Scientist: What surface does the binder cover on this target, a putative XRE-family transcriptional regulator from Xanthobacter autotrophicus? We begin with an 81-residue minibinder.

Target: MTGYVYAIRSECGLVKIGWSSDPIRRLSKIQSDTPNRCVLVGAYVGGRDLEAEIHDQLRPWRVRGEWFRNDGGVSRMLSSMPRYIPPVKSEAARNSMEYIRKNVLQISQAQMASIAQTSQANVSRWECGKVFPYLNQLEHIREEAQARGIEWNDSLFFGDRSEAAQ

Starting binder: MREEIERLKEELIQAQNIPDEHKRQRDIQQIAWRFYNILKEDGGEIIIEEEPDDEDGRIRSIKFEFRDKDGRSYSYEYRAQ

Here is the predicted structure of the unmutated complex.
């Protein structure tokens, strides 16, 4: 299973450096439990031995546990970290809105409804293919993904899973 | 800017003729998104009114109303056949 050593920056100035097979799920959990805005800065592909090596190298800037000051070696690492690009699933994706919620943002329908300023029932209808989001709702979704540090491409809204029929 | 808007209006009209409902709705929504982003970058205001179908959740019509930074208004309406 592919693993990542990720860096998440909190608005309070601290940086969490940890390991996860799914950095976006980790970000979503942290963000849902704190009022502080958190951003996924980047991730290296690697295992827990890479995480331990990075923690040891960055020890002078450690504050507590997996949290570090955004200074010195930490700051230099953040500036060079590759952005995390969520893996593209080759499964038959039935709907771009479901893919965005479950795979890109990894949030609940209620959280998506809050982001898009709509009802959870409407999010369900998006994901059943009954309706498509209004343009301002698409904007809110894109803005939230970007605010989380997720690499965004507008083609995610209009995925071309049916192009094979051409 | 104005040339691109006129081109997108023509594309929207042509998209109504796409026979496959799924492709038709997708192309129309993508064109509407391009309108939105162009006018938003210009600093204008955008009002979008959508009329959903009663039971299927299909979109029966979409009305686009845009006001650019110079106060000019543009509108267009897509209606499902």

Colleague: The site is a patch of helices and loops, mixing aromatic, aliphatic and charged side chains. All structures and outcomes here are computed, not measured. The starting binder has no reliable placement on the target. It is our first reference, the best design so far, on which each step's substitutions are made.

Scientist: Good or bad for binding: Q30→S, K40→M, I48→L and E50→V?

Colleague: Bad, by prediction. Binder positions 30 and 40 lie in its second helix, 48 and 50 in a loop. Neither design docks convincingly, so contacts cannot explain the drop.

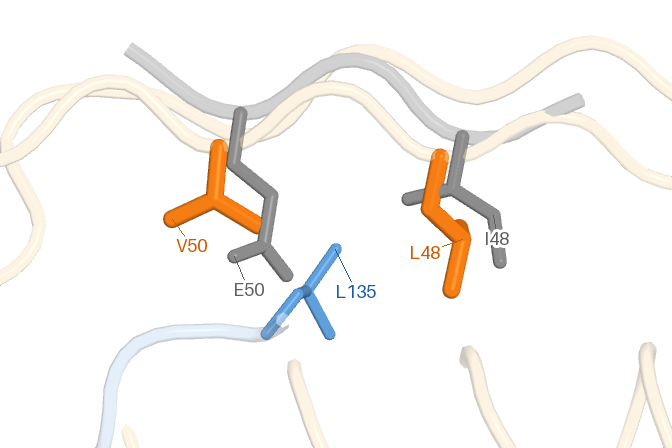
Overlay of E50→V and I48→L near target L135, with old side chains gray, new ones orange and target residues blue. The close-ups each come from a single predicted structure, whose polar contacts are dashed; the discussion ignores those that don't recur across predictions.

Scientist: Would W33→V with K40→S make a stronger or a weaker candidate?

Colleague: Weaker, the prediction suggests. Both shorten side chains on the second helix, but the placement stays uncertain, leaving no particular contact to blame.

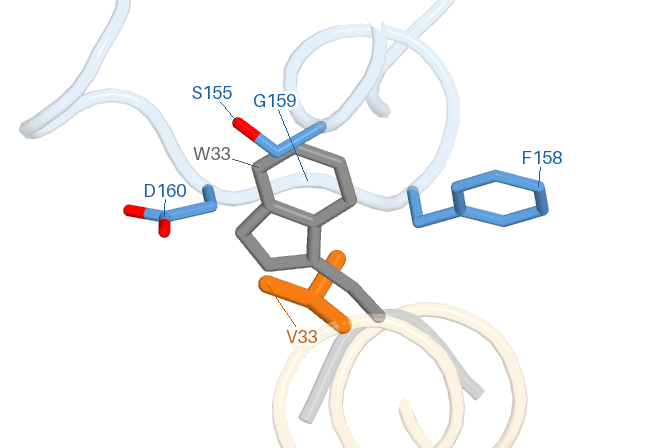
Overlay of W33→V near target S155, F158, G159 and D160.

Scientist: If the reference acquires Q30→N, E50→R and R58→Q, which way does binding move?

Colleague: Downward, as modelled. The helix amide shortens, one loop charge reverses and another disappears. Without a settled pose, the cause is unclear.

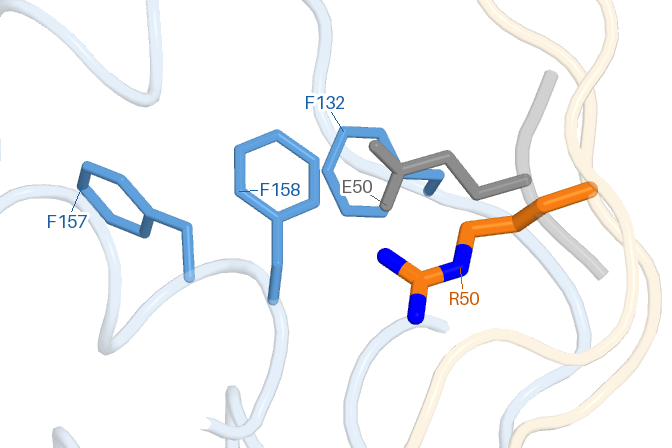
Overlay of E50→R near target F132, F157 and F158.

Scientist: Do H22→N, Q29→F, W33→V and I59→L disrupt association?

Colleague: Yes, predicted association suffers. Position 59 is in a loop and the others are on the second helix, which gains one aromatic side chain as it loses tryptophan. Again there are no trustworthy contacts to interpret.

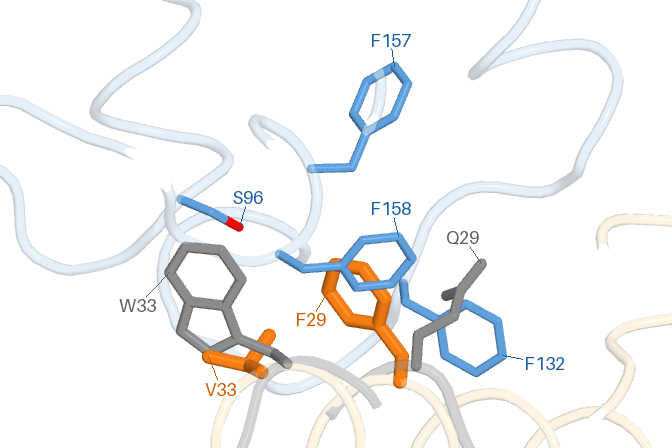
Overlay of W33→V and Q29→F near target S96, F132, F157 and F158.

Scientist: Are Q30→R, K40→P and I48→V good or bad for binding?

Colleague: Good, by prediction, and this becomes the reference. The binder now takes a definite pose. Its R30 lies against target F158 and hydrogen-bonds to that residue's backbone, V48 meets target L135, and P40 makes no lasting contact. Arginine's reach may help, but the three substitutions share the credit.

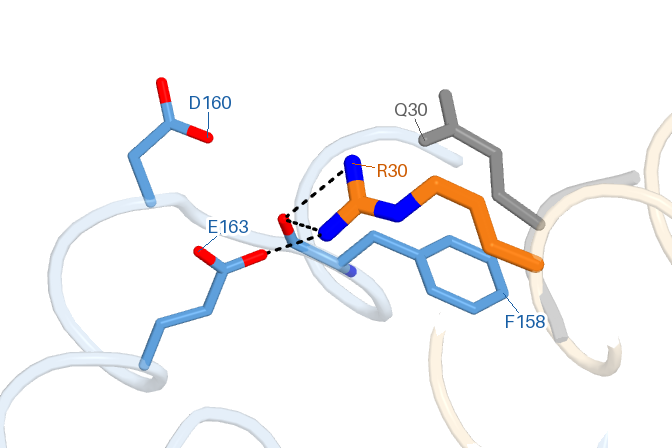
Q30→R with target F158, D160 and E163.

Scientist: Is a variant with R26→A, R30→K and P52→D stronger or weaker?

Colleague: Much weaker in the prediction. In the reference, helix residues R26 and R30 rest against target F132 and F158 respectively, and loop residue P52 against target Y134. The variant has no dependable pose, perhaps because contacts with all these rings are disturbed together.

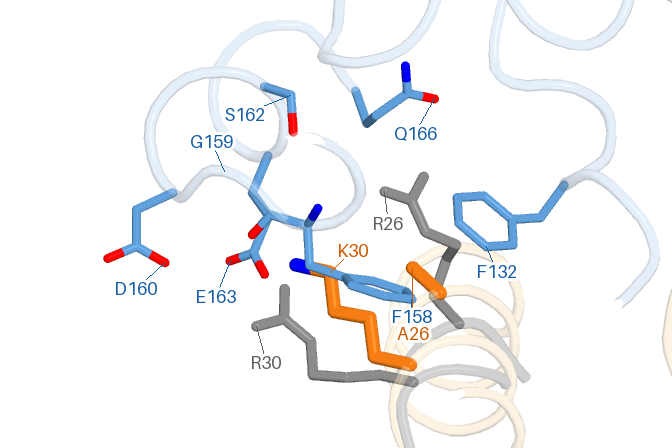
Overlay of R30→K and R26→A near target F132, F158 and D160.

Scientist: Suppose the reference takes W33→F and N37→D. Where does binding go?

Colleague: Upward, as modelled, and both carry forward. Binder F33 keeps tryptophan's target neighbours, L135, L138, E139, R142, D154, F157 and F158, but lacks its hydrogen bond to D154. Binder D37 gives up a hydrogen bond to target R142 and sits near the like-charged E139. Binder R30 and Y36 lose hydrogen bonds too. The smaller ring may fit this largely hydrophobic pocket better, though the contacts do not explain the gain.

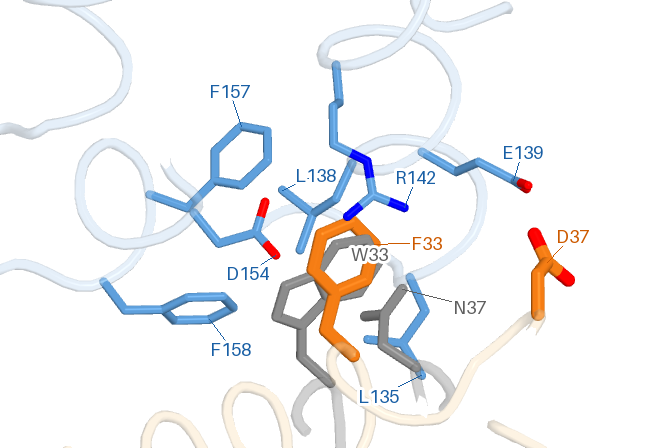
W33→F and N37→D with target L135, E139, R142, D154 and F158.

Scientist: Is association disrupted by E50→L, G57→A and R58→F?

Colleague: Yes, severely, in the prediction. In the reference loop, E50 touches target Y134 and L135 and hydrogen-bonds to the L135 backbone, while the backbones of G57 and R58 bond to Y134. The variant cannot be placed reliably. Leucine's side chain cannot hydrogen-bond, and losing glycine may restrict the loop's shape.

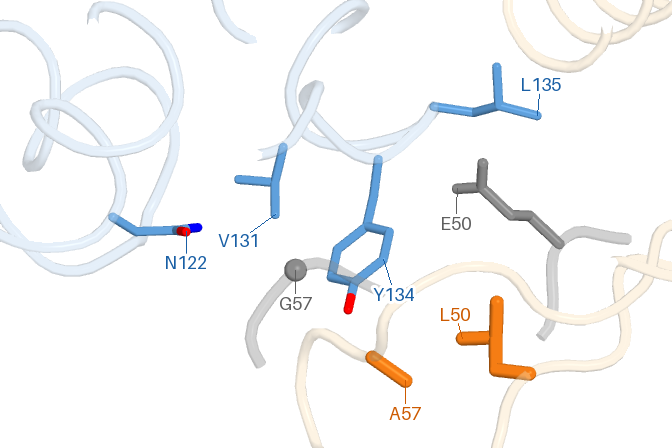
Overlay of E50→L and G57→A near target V131, Y134 and L135.

Scientist: Good or bad: Q29→N with I62→H?

Colleague: Very bad for predicted binding. Binder Q29 hydrogen-bonds to the backbone of target P133, whereas the shorter N29 just touches F158. H62, on the second strand, makes a new contact with target Y134, but the pose shifts and binder E50 loses target L135. The new contacts apparently do not repay those lost.

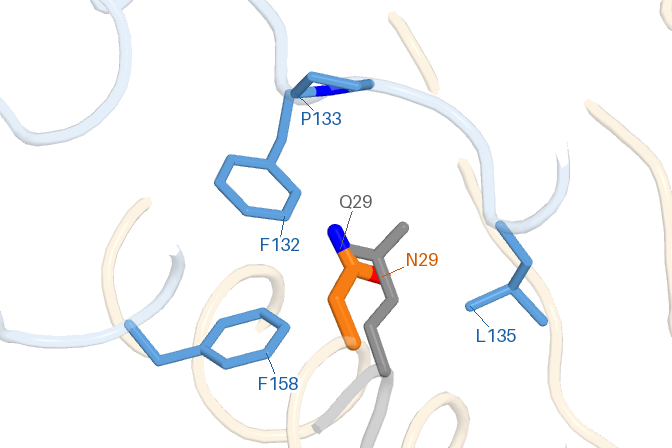
Q29→N with target F132, P133, L135 and F158.

Scientist: Would R30→A and F33→L give a stronger or weaker candidate?

Colleague: Far weaker, by prediction, with no settled pose. Alanine removes the long side chain lying against target F158, and leucine replaces the ring in the pocket. Being hydrophobic may not suffice at binder position 33, although either substitution could be responsible.

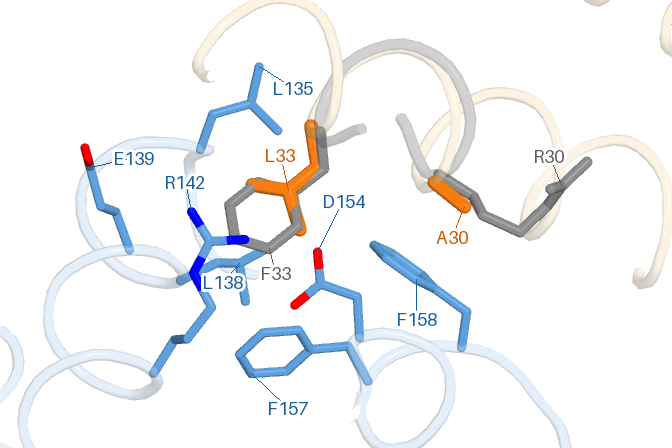
F33→L and R30→A with target L135, L138, F157 and F158.

Scientist: If R30→H and D56→R enter the reference, which way does binding move?

Colleague: Sharply downward, as modelled. In the reference, R30 meets target F158 and the loop backbone at D56 hydrogen-bonds to target R125. The variant no longer docks clearly. Histidine may lack the reach, and the new arginine may be repelled by R125.

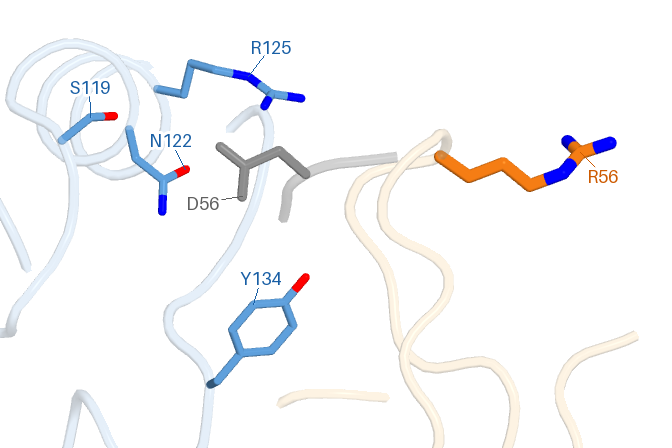
Overlay of D56→R near target S119, N122, R125 and Y134.

Scientist: Do D37→N, E45→Q, V48→W and D53→Y disrupt association?

Colleague: No, predicted association improves, and all four join the reference. Restoring binder N37 removes a negative charge near target E139 and gives hydrogen bonds to R142 and D154, suiting an amide that can both accept and donate. Where D53 has no stable contact, loop residue Y53 lies against target Y134 and bonds to the L135 backbone. Q45, on the first strand, stays uninvolved, and W48 only grazes L135, as valine does.

The pose also shifts: binder Q25 and Q29 gain contact with target F132 as R26 loses it, and E50 gives up the contacts Y53 now makes. N37 and Y53 look the likeliest contributors, though neither is tested alone.

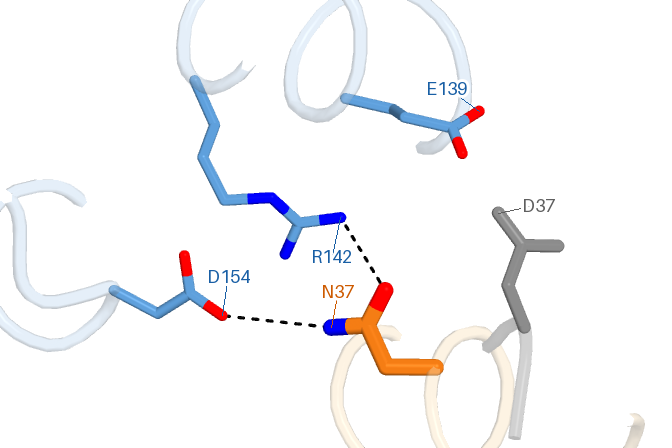
D37→N with target E139, R142 and D154.

Scientist: Are P40→K and E51→Q good or bad?

Colleague: Very bad, the prediction says. Both positions acquire contacts they lack in the reference: K40 forms a salt bridge with target E139, and loop residue Q51 touches target Y134 and bonds to the P133 backbone. But the binder moves, separating its Q25 from F132 and F33 from E139, and breaking Q29's bond to P133. That displacement may outweigh the additions.

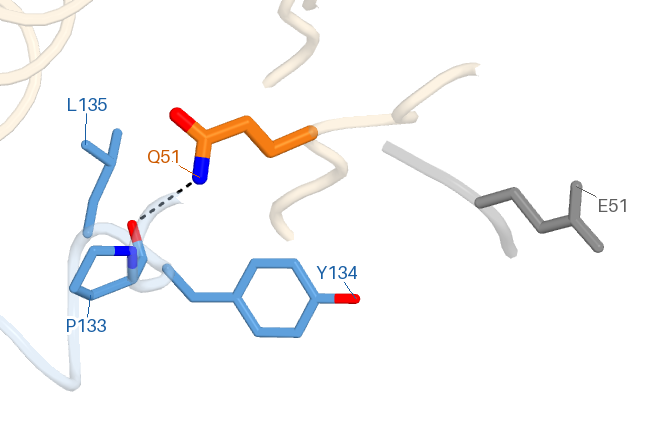
Overlay of E51→Q near target P133, Y134 and L135.

Scientist: Stronger or weaker with H22→K, Q25→S, N37→D and Y53→F?

Colleague: Much weaker, as computed, and the placement becomes uncertain. Binder H22 and Q25 both meet target F132 in the reference. Aspartate cannot donate hydrogen bonds as N37 does, and phenylalanine lacks the hydroxyl with which Y53 probably reaches the target backbone. Several supports may be failing together.

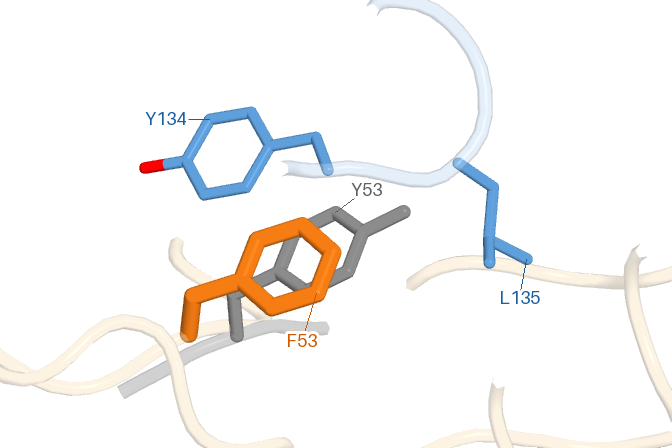
Overlay of Y53→F near target Y134 and L135.

Scientist: Where would binding go with Y53→R and R58→L?

Colleague: Steeply down, by prediction. Binder R53 still touches target Y134 and bonds to the backbones of F132 and P133 rather than L135. L58 keeps arginine's contact with target F132, but binder D56 loses its backbone-to-backbone bond to that residue. Altered loop geometry may matter, though with other contacts gained, so large a drop is not well explained.

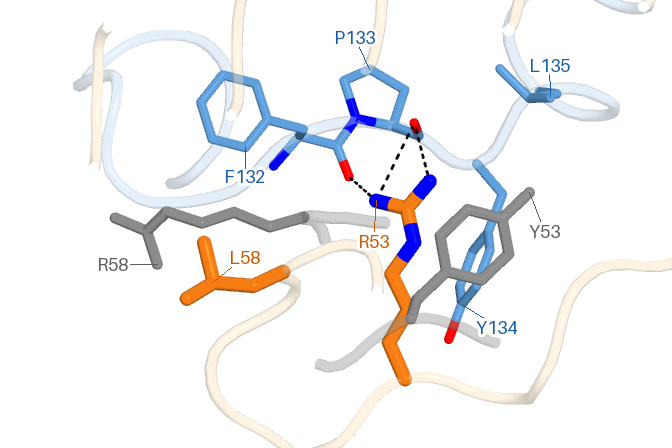
Y53→R and R58→L with target F132, P133, Y134 and L135.

Scientist: Do H22→K, Q25→T, Q29→L and N37→D disrupt association?

Colleague: Yes, greatly, as modelled. Binder K22 and T25 let go of target F132. L29 keeps it but loses F158 and the P133 hydrogen bond. Binder D37 forms a salt bridge with target R142 yet approaches the like-charged D154. The pose shifts, and binder Y53 loses its bond to L135. The salt bridge seems too little compensation.

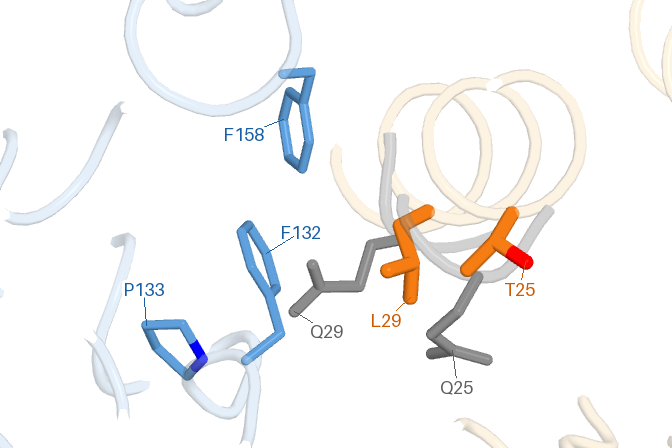
Q29→L and Q25→T with target F132, P133 and F158.

Scientist: Which design is best overall?

Colleague: The one carrying Q30→R, W33→F, K40→P, E45→Q, I48→W and D53→Y relative to the start, with N37 restored. It has a confident modelled interface and is predicted to bind far better than the starting binder.

Final binder: MREEIERLKEELIQAQNIPDEHKRQRDIQRIAFRFYNILPEDGGQIIWEEEPYDEDGRIRSIKFEFRDKDGRSYSYEYRAQ

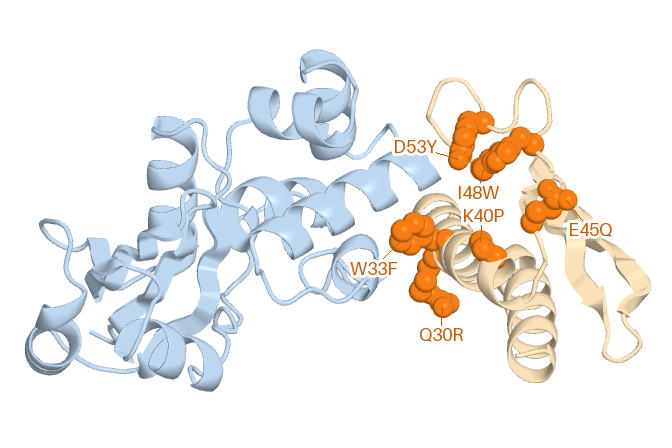
The final complex, with the target pale blue, the binder pale orange and side chains that differ from the start as orange spheres.

Scientist: So what does this target want from a binder?

Colleague: The predictions favor a helix that sets phenylalanine at position 33 into the pocket lined by target L135, L138, F157 and F158. Along that helix, H22 and Q25 cover target F132, the long R26 and R30 cover F158, A32 and Y36 meet L135, and Y36 bonds to E139. Neutral amides suit the polar partners: binder Q29 for the P133 backbone, and N37 for the oppositely charged R142 and D154.

In the binder's loop, they favor tyrosine at 53, against target Y134 and bonded to the L135 backbone, with R58 and the D56 backbone holding target F132.

They disfavor combinations that shorten binder R30, remove the ring at 33, replace Q29 or Y53, or add a salt bridge while displacing existing contacts. Since the substitutions always come in groups, each single-position preference remains an inference.